Substitutions in a minibinder against a THUMP domain-containing protein

The target, a THUMP domain-containing protein from Nitrososphaerota: MNDPINKLRLVCKLRGRAEVRDEELLSKFLSENWKVNGRIAELDGSTVKLLSLNPSRDEFMLTLNLKKPEHLENLVKSIARECWYIDIYYNFRGDEARRVAETLRIGFEEKGVFELRLSGARLKVSAYPSFKALTVSYRVGWAEVSKNIVLKVHKKLCGAPKSSILSKMMGWRR

The starting binder, 64 residues long: MERVRRLLKELIPKFREIIRQHGEPIPTVFFDLAHDYIKSKGVDLSEEEFQPYFREFMRELQSS

Backbone model:
């Protein structure tokens, strides 16, 4: 089957433990642009959902379904002041994991953890070949968020370059 | 339901091998892999419904 689930998640390590219930966390931390309803927030077709895998920790986790890449950067900027750091996780599977491995020049059958640089970010890549899965992650702090690093990395990982137009233009050189 | 727990127990050896190779578990990744596994076996739980089973599984996975 060739339609695996891709997951994009953010983990914020909170600067301080707040007396904020999970149901109020998004409304307190996200900018006004996001329409918040409890554990779910929306912006122009993109959704953010609060996911709690580790109760009673100084962190929270978001699952993102994005319609526009710019919404990732908007979201990260919205919460960055509340976080010591934000870890961004891409969980690719199947054909998408293979495509991303090719983009990053990593053998898809290789096991383990790899580090590489992309668009100014230091990526950690974890390969799980027995599950046909690849995880790409990196960390940003408040100081790094003001650049477009998050958007650049997202476009590189989730946008595949197509060169068919360029190939035809090169053939026109006679 | 005991079926979800049984299915997750099948993943323990593979997940322990991943931890041994990679060092530490990445909870979001293990969540996704485990959730997909039970779905492939016919158990279609929402992420919210799956969370308590996954938390229990992670405790078992990390115990000696």
């Amino acid at each position: 089957m060739n339609d695996p689930i891709n997951k994009l998640r953010l983990v914020c390590k909170l600067r301080g433990r707040a007396e904020v219930r999970d149901e109020e966390l998004l409304s307190k931390f996200l900018s006004e642009n996001w329409k918040v309803n409890g554990r779910i927030a929306e912006l122009d077709g993109s959704t953010v959902k609060l996911l709690s895998l580790n109760p009673s920790r100084d962190e929270f986790m978001l699952t993102l379904n994005l319609k526009k890449p710019e919404h990732l950067e908007n979201l990260v900027k919205s919460i960055a002041r509340e976080c010591w750091y934000i870890d961004i996780y891409y969980n690719f599977r199947g054909d998408e994991a293979r495509r991303v491995a090719e983009t990053l020049r990593i053998g898809f059958e290789e096991k383990g953890v790899f580090e590489l640089r992309l668009s100014g970010a230091r990526l950690k890549v974890s390969a799980y070949p027995s599950f046909k899965a690849l995880t790409v992650s990196y960390r940003v702090g408040w100081a790094e968020v003001s650049k477009n690093i998050v958007l650049k990395v997202h476009k590189k990982l989730c946008g595949a370059p197509k060169s068919s137009i360029l190939s035809k233009m090169m053939g026109w050189r006679r | 339901m005991e079926r979800v727990r049984r299915l997750l127990k099948e993943l323990i050896p593979k997940f322990r091998e991943i931890i041994r190779q990679h060092g530490e578990p990445i909870p979001t990744v293990f969540f996704d892999l485990a959730h997909d596994y039970i779905k492939s076996k016919g158990v279609d739980l929402s992420e919210e419904e799956f969370q308590p089973y996954f938390r229990e599984f992670m405790r078992e996975l990390q115990s000696s």

The site lay mostly across the target's strands. The binder's helix 1 rested on target Y128 and F131, helix 2 ran over the basic K7, R9 and R93, and helix 3 reached the stretch from K49 to L53. All structures and effects on binding here were computed, not measured. Each design was made from, and compared with, the best one so far, called the reference.

When Q to L at position 51 was modeled, the complex was stabilized. In helix 3, glutamine had lain against target L51 and S52, whereas leucine touched target L51 and L53. A nonpolar side chain probably suited that pair of leucines better. This design became the reference.

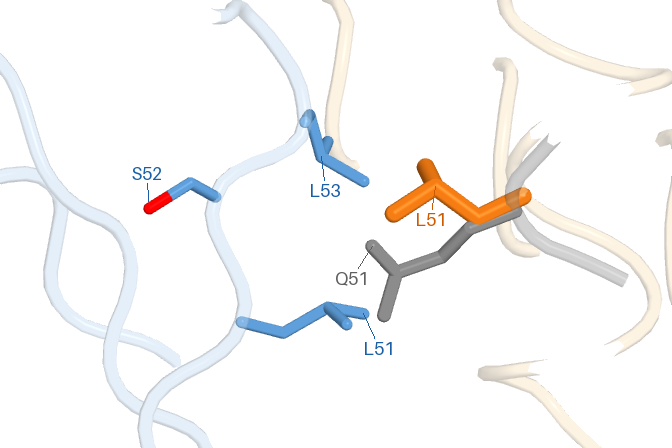
Q to L at position 51 beside target L51, S52 and L53, with the old side chain gray, the new one orange and target residues blue. Each close-up shows one of several predicted models, with close polar atoms joined by dashes; some don't hold up in repeat predictions, and the text doesn't count them.

I to M at position 26 gave predicted binding equivalent to the reference. The isoleucine, in the loop after helix 1, had touched target Y89, while methionine found no lasting partner. That contact apparently mattered little, and isoleucine stayed.

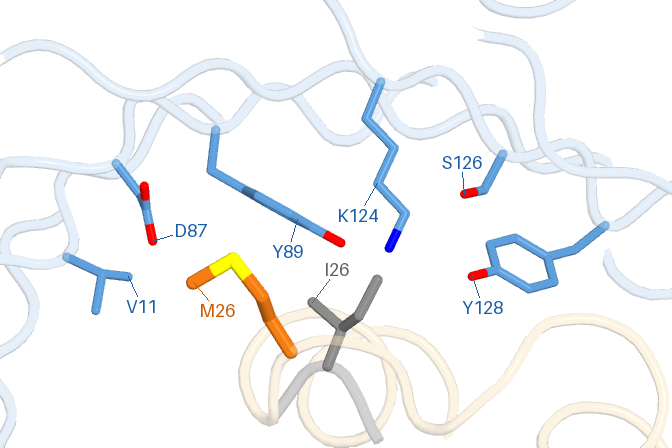
I to M at position 26, near target Y89, S126 and Y128.

What I to Q at position 18 and E to N at position 48 did together was reduce predicted binding. In helix 1, glutamine still met target Y128, but offered the ring a more polar surface. In helix 3, asparagine gave up a salt bridge to target K49 and only grazed target L51. Either could have been responsible, and neither was kept.

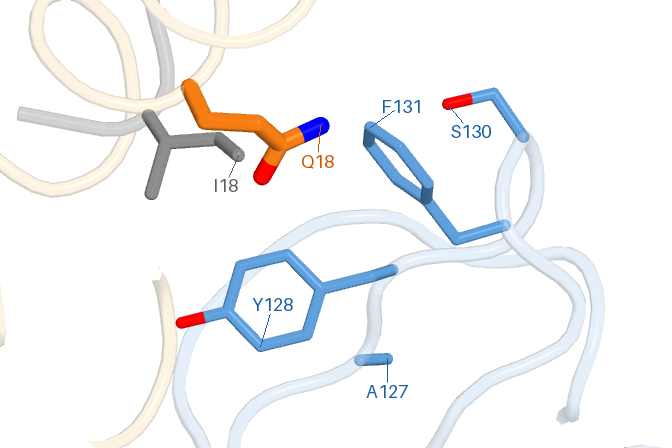
I to Q at position 18, near target Y128 and F131.

Three substitutions in helix 2, P to E at position 27, D to Q at position 32 and L to A at position 33, greatly weakened predicted binding. The binder could not be placed reliably, so its new contacts were unknown. P27 had hardly reached the target, but D32 had paired with target R9 and hydrogen-bonded to N91, and L33 had covered target Y128 and F131. Losing that charge and bulk was a plausible cause. All three were dropped.

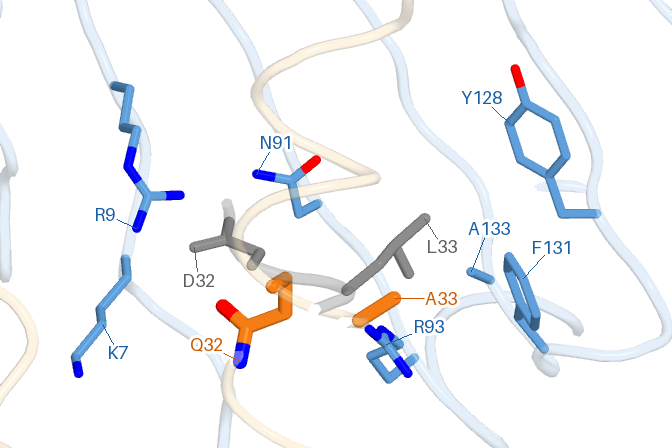
D to Q at position 32 and L to A at position 33, near target R9, N91, Y128 and F131.

With T to V at position 28, the modeled complex was tighter than the reference. Threonine, early in helix 2, had hydrogen-bonded to target R9 and touched Y89. Valine, similar in size but with a methyl replacing the hydroxyl, nestled against target R9, V11, M61 and Y89. Nonpolar packing seemed worth more here than the hydrogen bond, and valine was carried forward.

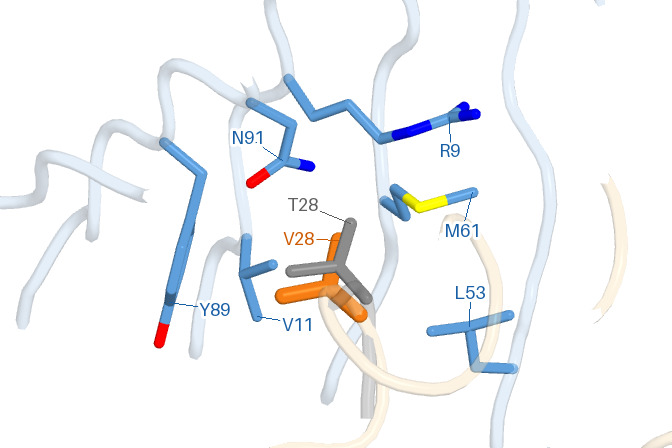
T to V at position 28, among target R9, V11, M61 and Y89.

The variant with L to Q at position 33 showed sharply reduced predicted binding. Glutamine still touched target F131, and binder F31 and D32 even gained contact with target R9, so the contacts alone did not explain the drop. A polar amide may have been costly to bury beside an aromatic ring. Leucine remained.

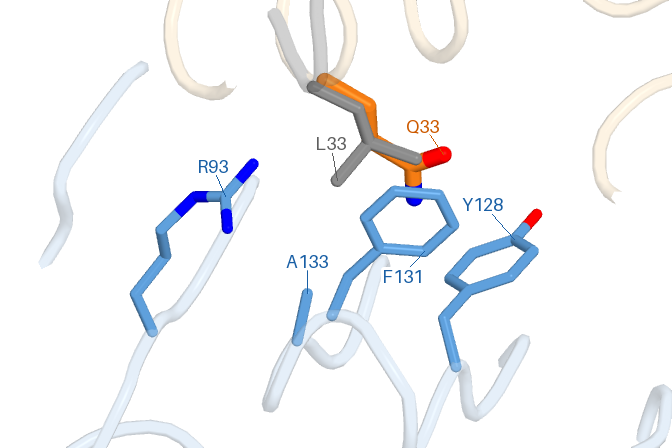
L to Q at position 33, near target Y128 and F131.

When H to M at position 22 and I to P at position 26 were modeled together, the complex was stabilized. At the end of helix 1, methionine kept histidine's contacts with target G112, V113 and Y128 and added K111. Proline still touched target Y89 and may have stiffened the loop. Nearby, binder L33 gained target Y128 while V29 lost T135. The credit could not be divided, and both entered the reference.

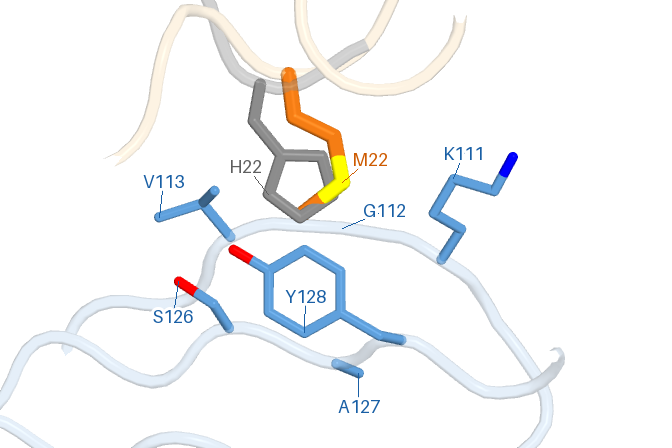
H to M at position 22, near target K111, G112, V113 and Y128.

Against that reference, L to V at position 33 with R to Q at position 55 gave far weaker predicted binding. The shorter valine kept target F131 but lost Y128. In helix 3, arginine had hydrogen-bonded to the backbone of target S52 and L53 and leaned on P55, whereas glutamine only brushed that loop. New contacts elsewhere, including a salt bridge from binder D32 to target K7, evidently did not compensate. Both were discarded.

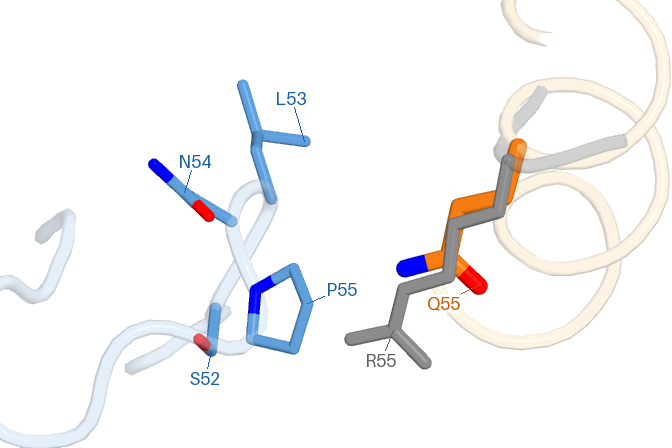
R to Q at position 55, beside the target loop from S52 to P55.

What L to F at position 51 did was lower predicted binding. Leucine had met target L51 and L53, but phenylalanine made no consistent contact. Binder V28 also lost target V11, F31 lost L53, and R55 lost its hydrogen bond to S52, suggesting that this ring seated poorly and disturbed its neighbors. Leucine was retained.

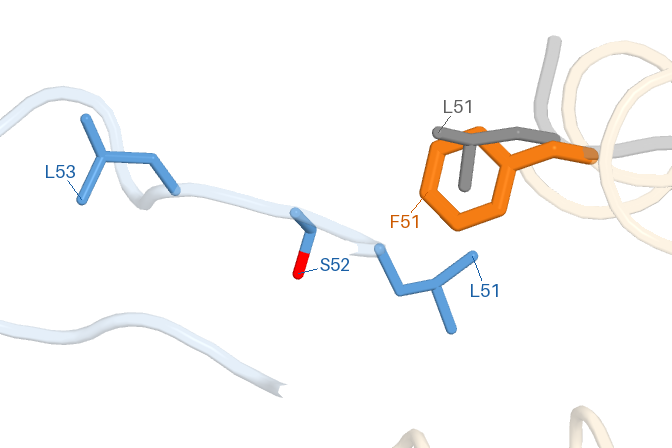
L to F at position 51, near target L51, S52 and L53.

K to E at position 14 with E to D at position 47 improved predicted binding. In helix 1, glutamate preserved lysine's contact with target F131, and added a salt bridge to K111 and a hydrogen bond to S130. In helix 3, the shorter aspartate held target R9 but let go of K7. The charge reversal looked the likelier source of the gain, though it was never tested alone. Both were adopted.

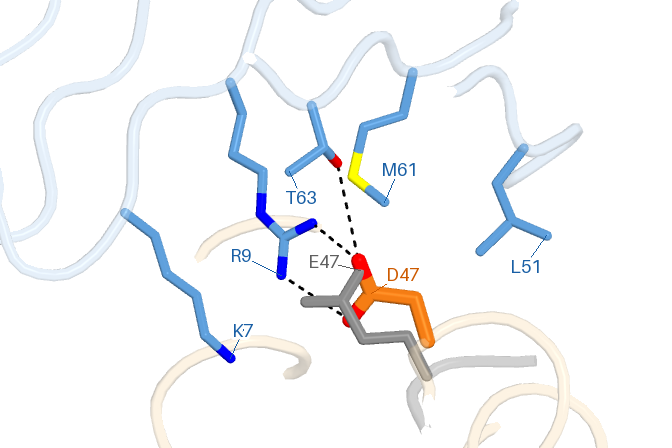
E to D at position 47, near target K7 and R9.

The complex bearing P to I at position 27 was predicted to be about as tight as the reference. Proline had skimmed target L53 and N54, and isoleucine made fuller contact with L53. This extra packing brought no clear benefit, so proline stayed.

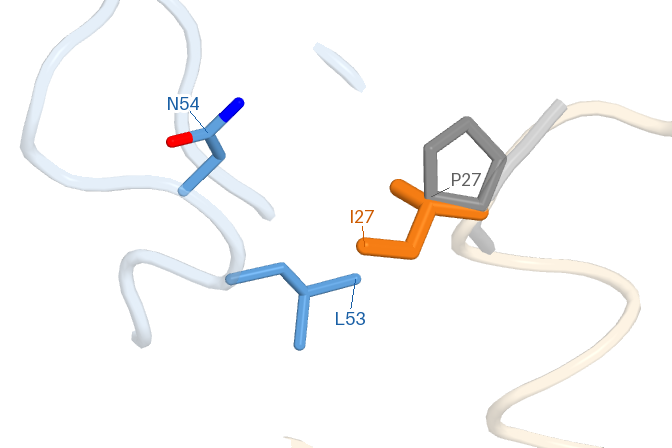
P to I at position 27, beside target L53 and N54.

The variant with E to K at position 17 showed essentially unchanged predicted binding. This helix 1 glutamate had scarcely touched target K111, and lysine put a like charge near it. Perhaps water and flexible side chains softened the repulsion. The substitution was not kept.

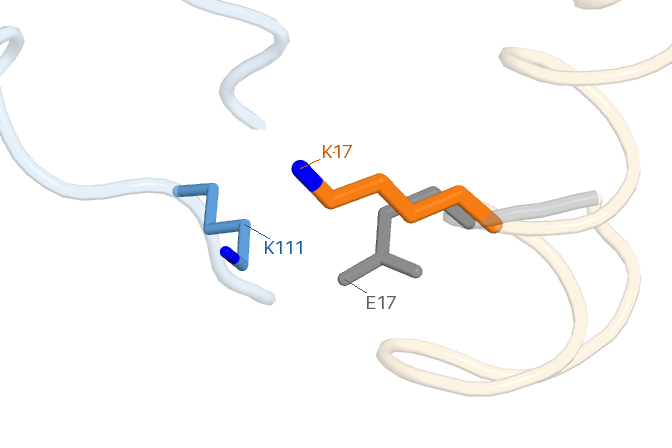
E to K at position 17, near target K111.

When P to Q at position 25, S to D at position 40 and K to R at position 41 were modeled, the complex was stabilized. In the loop, glutamine hydrogen-bonded to target Y128, which proline had only grazed. In helix 2, aspartate formed a salt bridge with target R93 where serine had had no partner. Position 41 stayed clear of the target. Either new polar contact could have helped, and all three joined the reference.

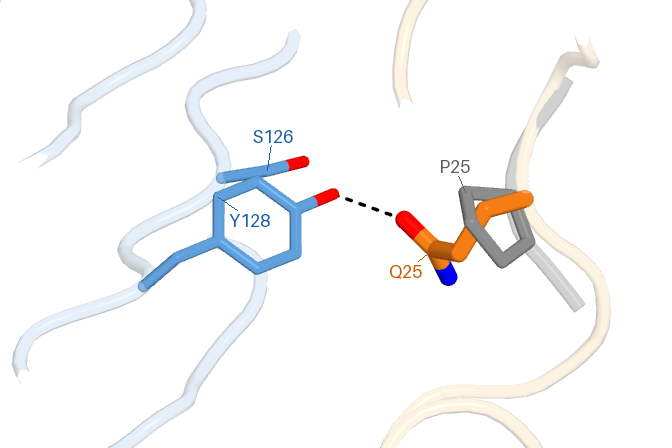
P to Q at position 25, near target S126 and Y128.

M to G at position 22 with L to F at position 33 gave weaker predicted binding than the reference. Glycine, lacking a side chain, lost all of methionine's contacts, and binder Q25 and V29 came away from target Y128. Phenylalanine kept target Y128 and F131 and added A133. The gap at position 22 was the readier explanation, but phenylalanine's own effect remained unknown. Neither was adopted.

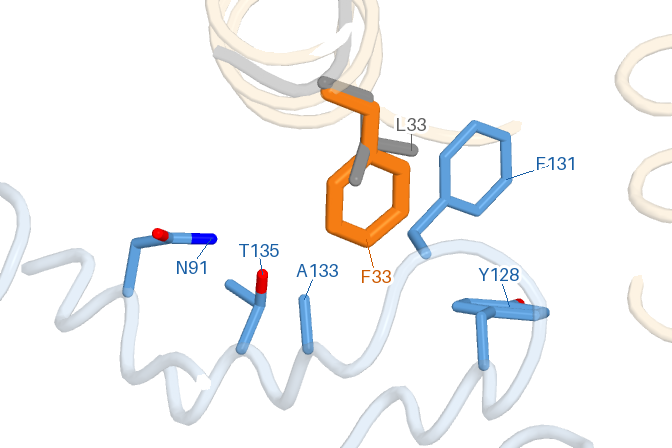
L to F at position 33, near target Y128, F131 and A133.

What D to Y at position 47 did was reduce predicted binding. Tyrosine hydrogen-bonded to target R9 and lay against R9 and T63, but gave up aspartate's salt bridge. Binder E48 also lost its pairing with target K49, and D36 its hydrogen bond to N6. Negative charge probably served this basic patch better than added bulk, and aspartate remained.

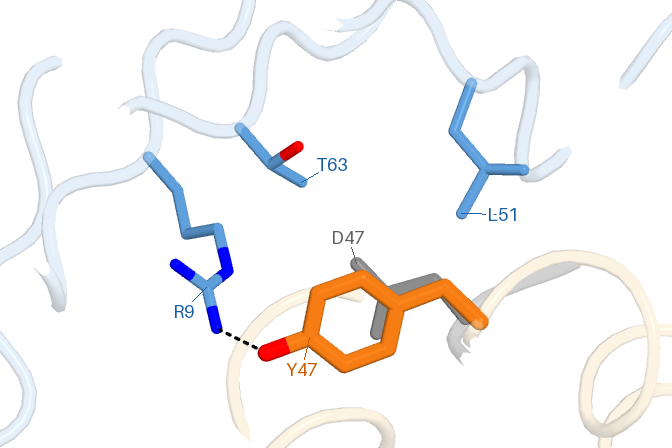
D to Y at position 47, near target R9, L51 and T63.

L to Y at position 51 had no clear effect on predicted binding. Tyrosine maintained contact with target L51 and L53, although binder E48 lost target K49 and R55 lost its bond to S52. An aromatic ring could therefore fit, and why tyrosine seated where phenylalanine had not was unclear. Leucine stayed.

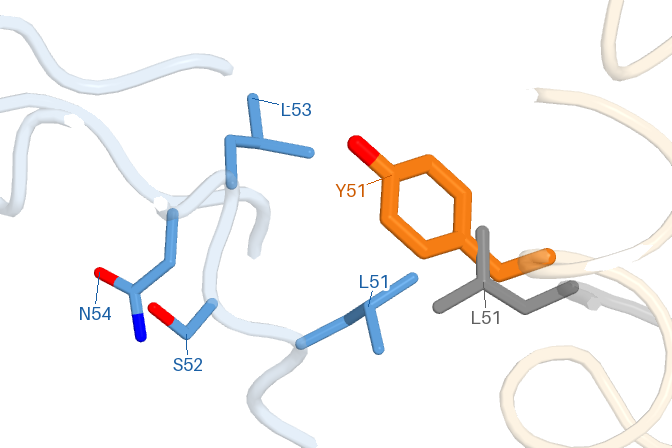
L to Y at position 51, near target L51, S52 and L53.

The best design carried E14, M22, Q25, P26, V28, D40, R41, D47 and L51. It was predicted to bind far better than the start, with a confidently modeled interface.

Its sequence: MERVRRLLKELIPEFREIIRQMGEQPPVVFFDLAHDYIKDRGVDLSDEEFLPYFREFMRELQSS

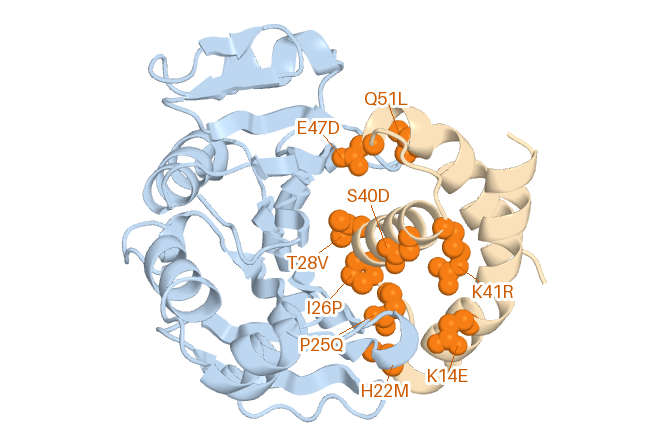
The whole final complex, with the target pale blue, the binder pale orange and side chains that differ from the start as orange spheres.

For this target, the predictions favored nonpolar packing flanked by acidic side chains. The clearest evidence, from single substitutions, supported binder L33 against target Y128 and F131, V28 against V11 and Y89, L51 against the target's two leucines, and an acid at position 47 facing R9. Combined substitutions lent less certain support to binder I18 and M22 around target Y128, Q25 hydrogen-bonding to it, and R55 reaching the backbone of S52 and L53. They likewise favored acids at binder positions 14, 32, 40 and 48, opposite target K111, R9, R93 and K49. The predictions argued against glutamine at position 33, phenylalanine at 51 and tyrosine at 47, and more tentatively against shrinking residues 22, 33 or 55.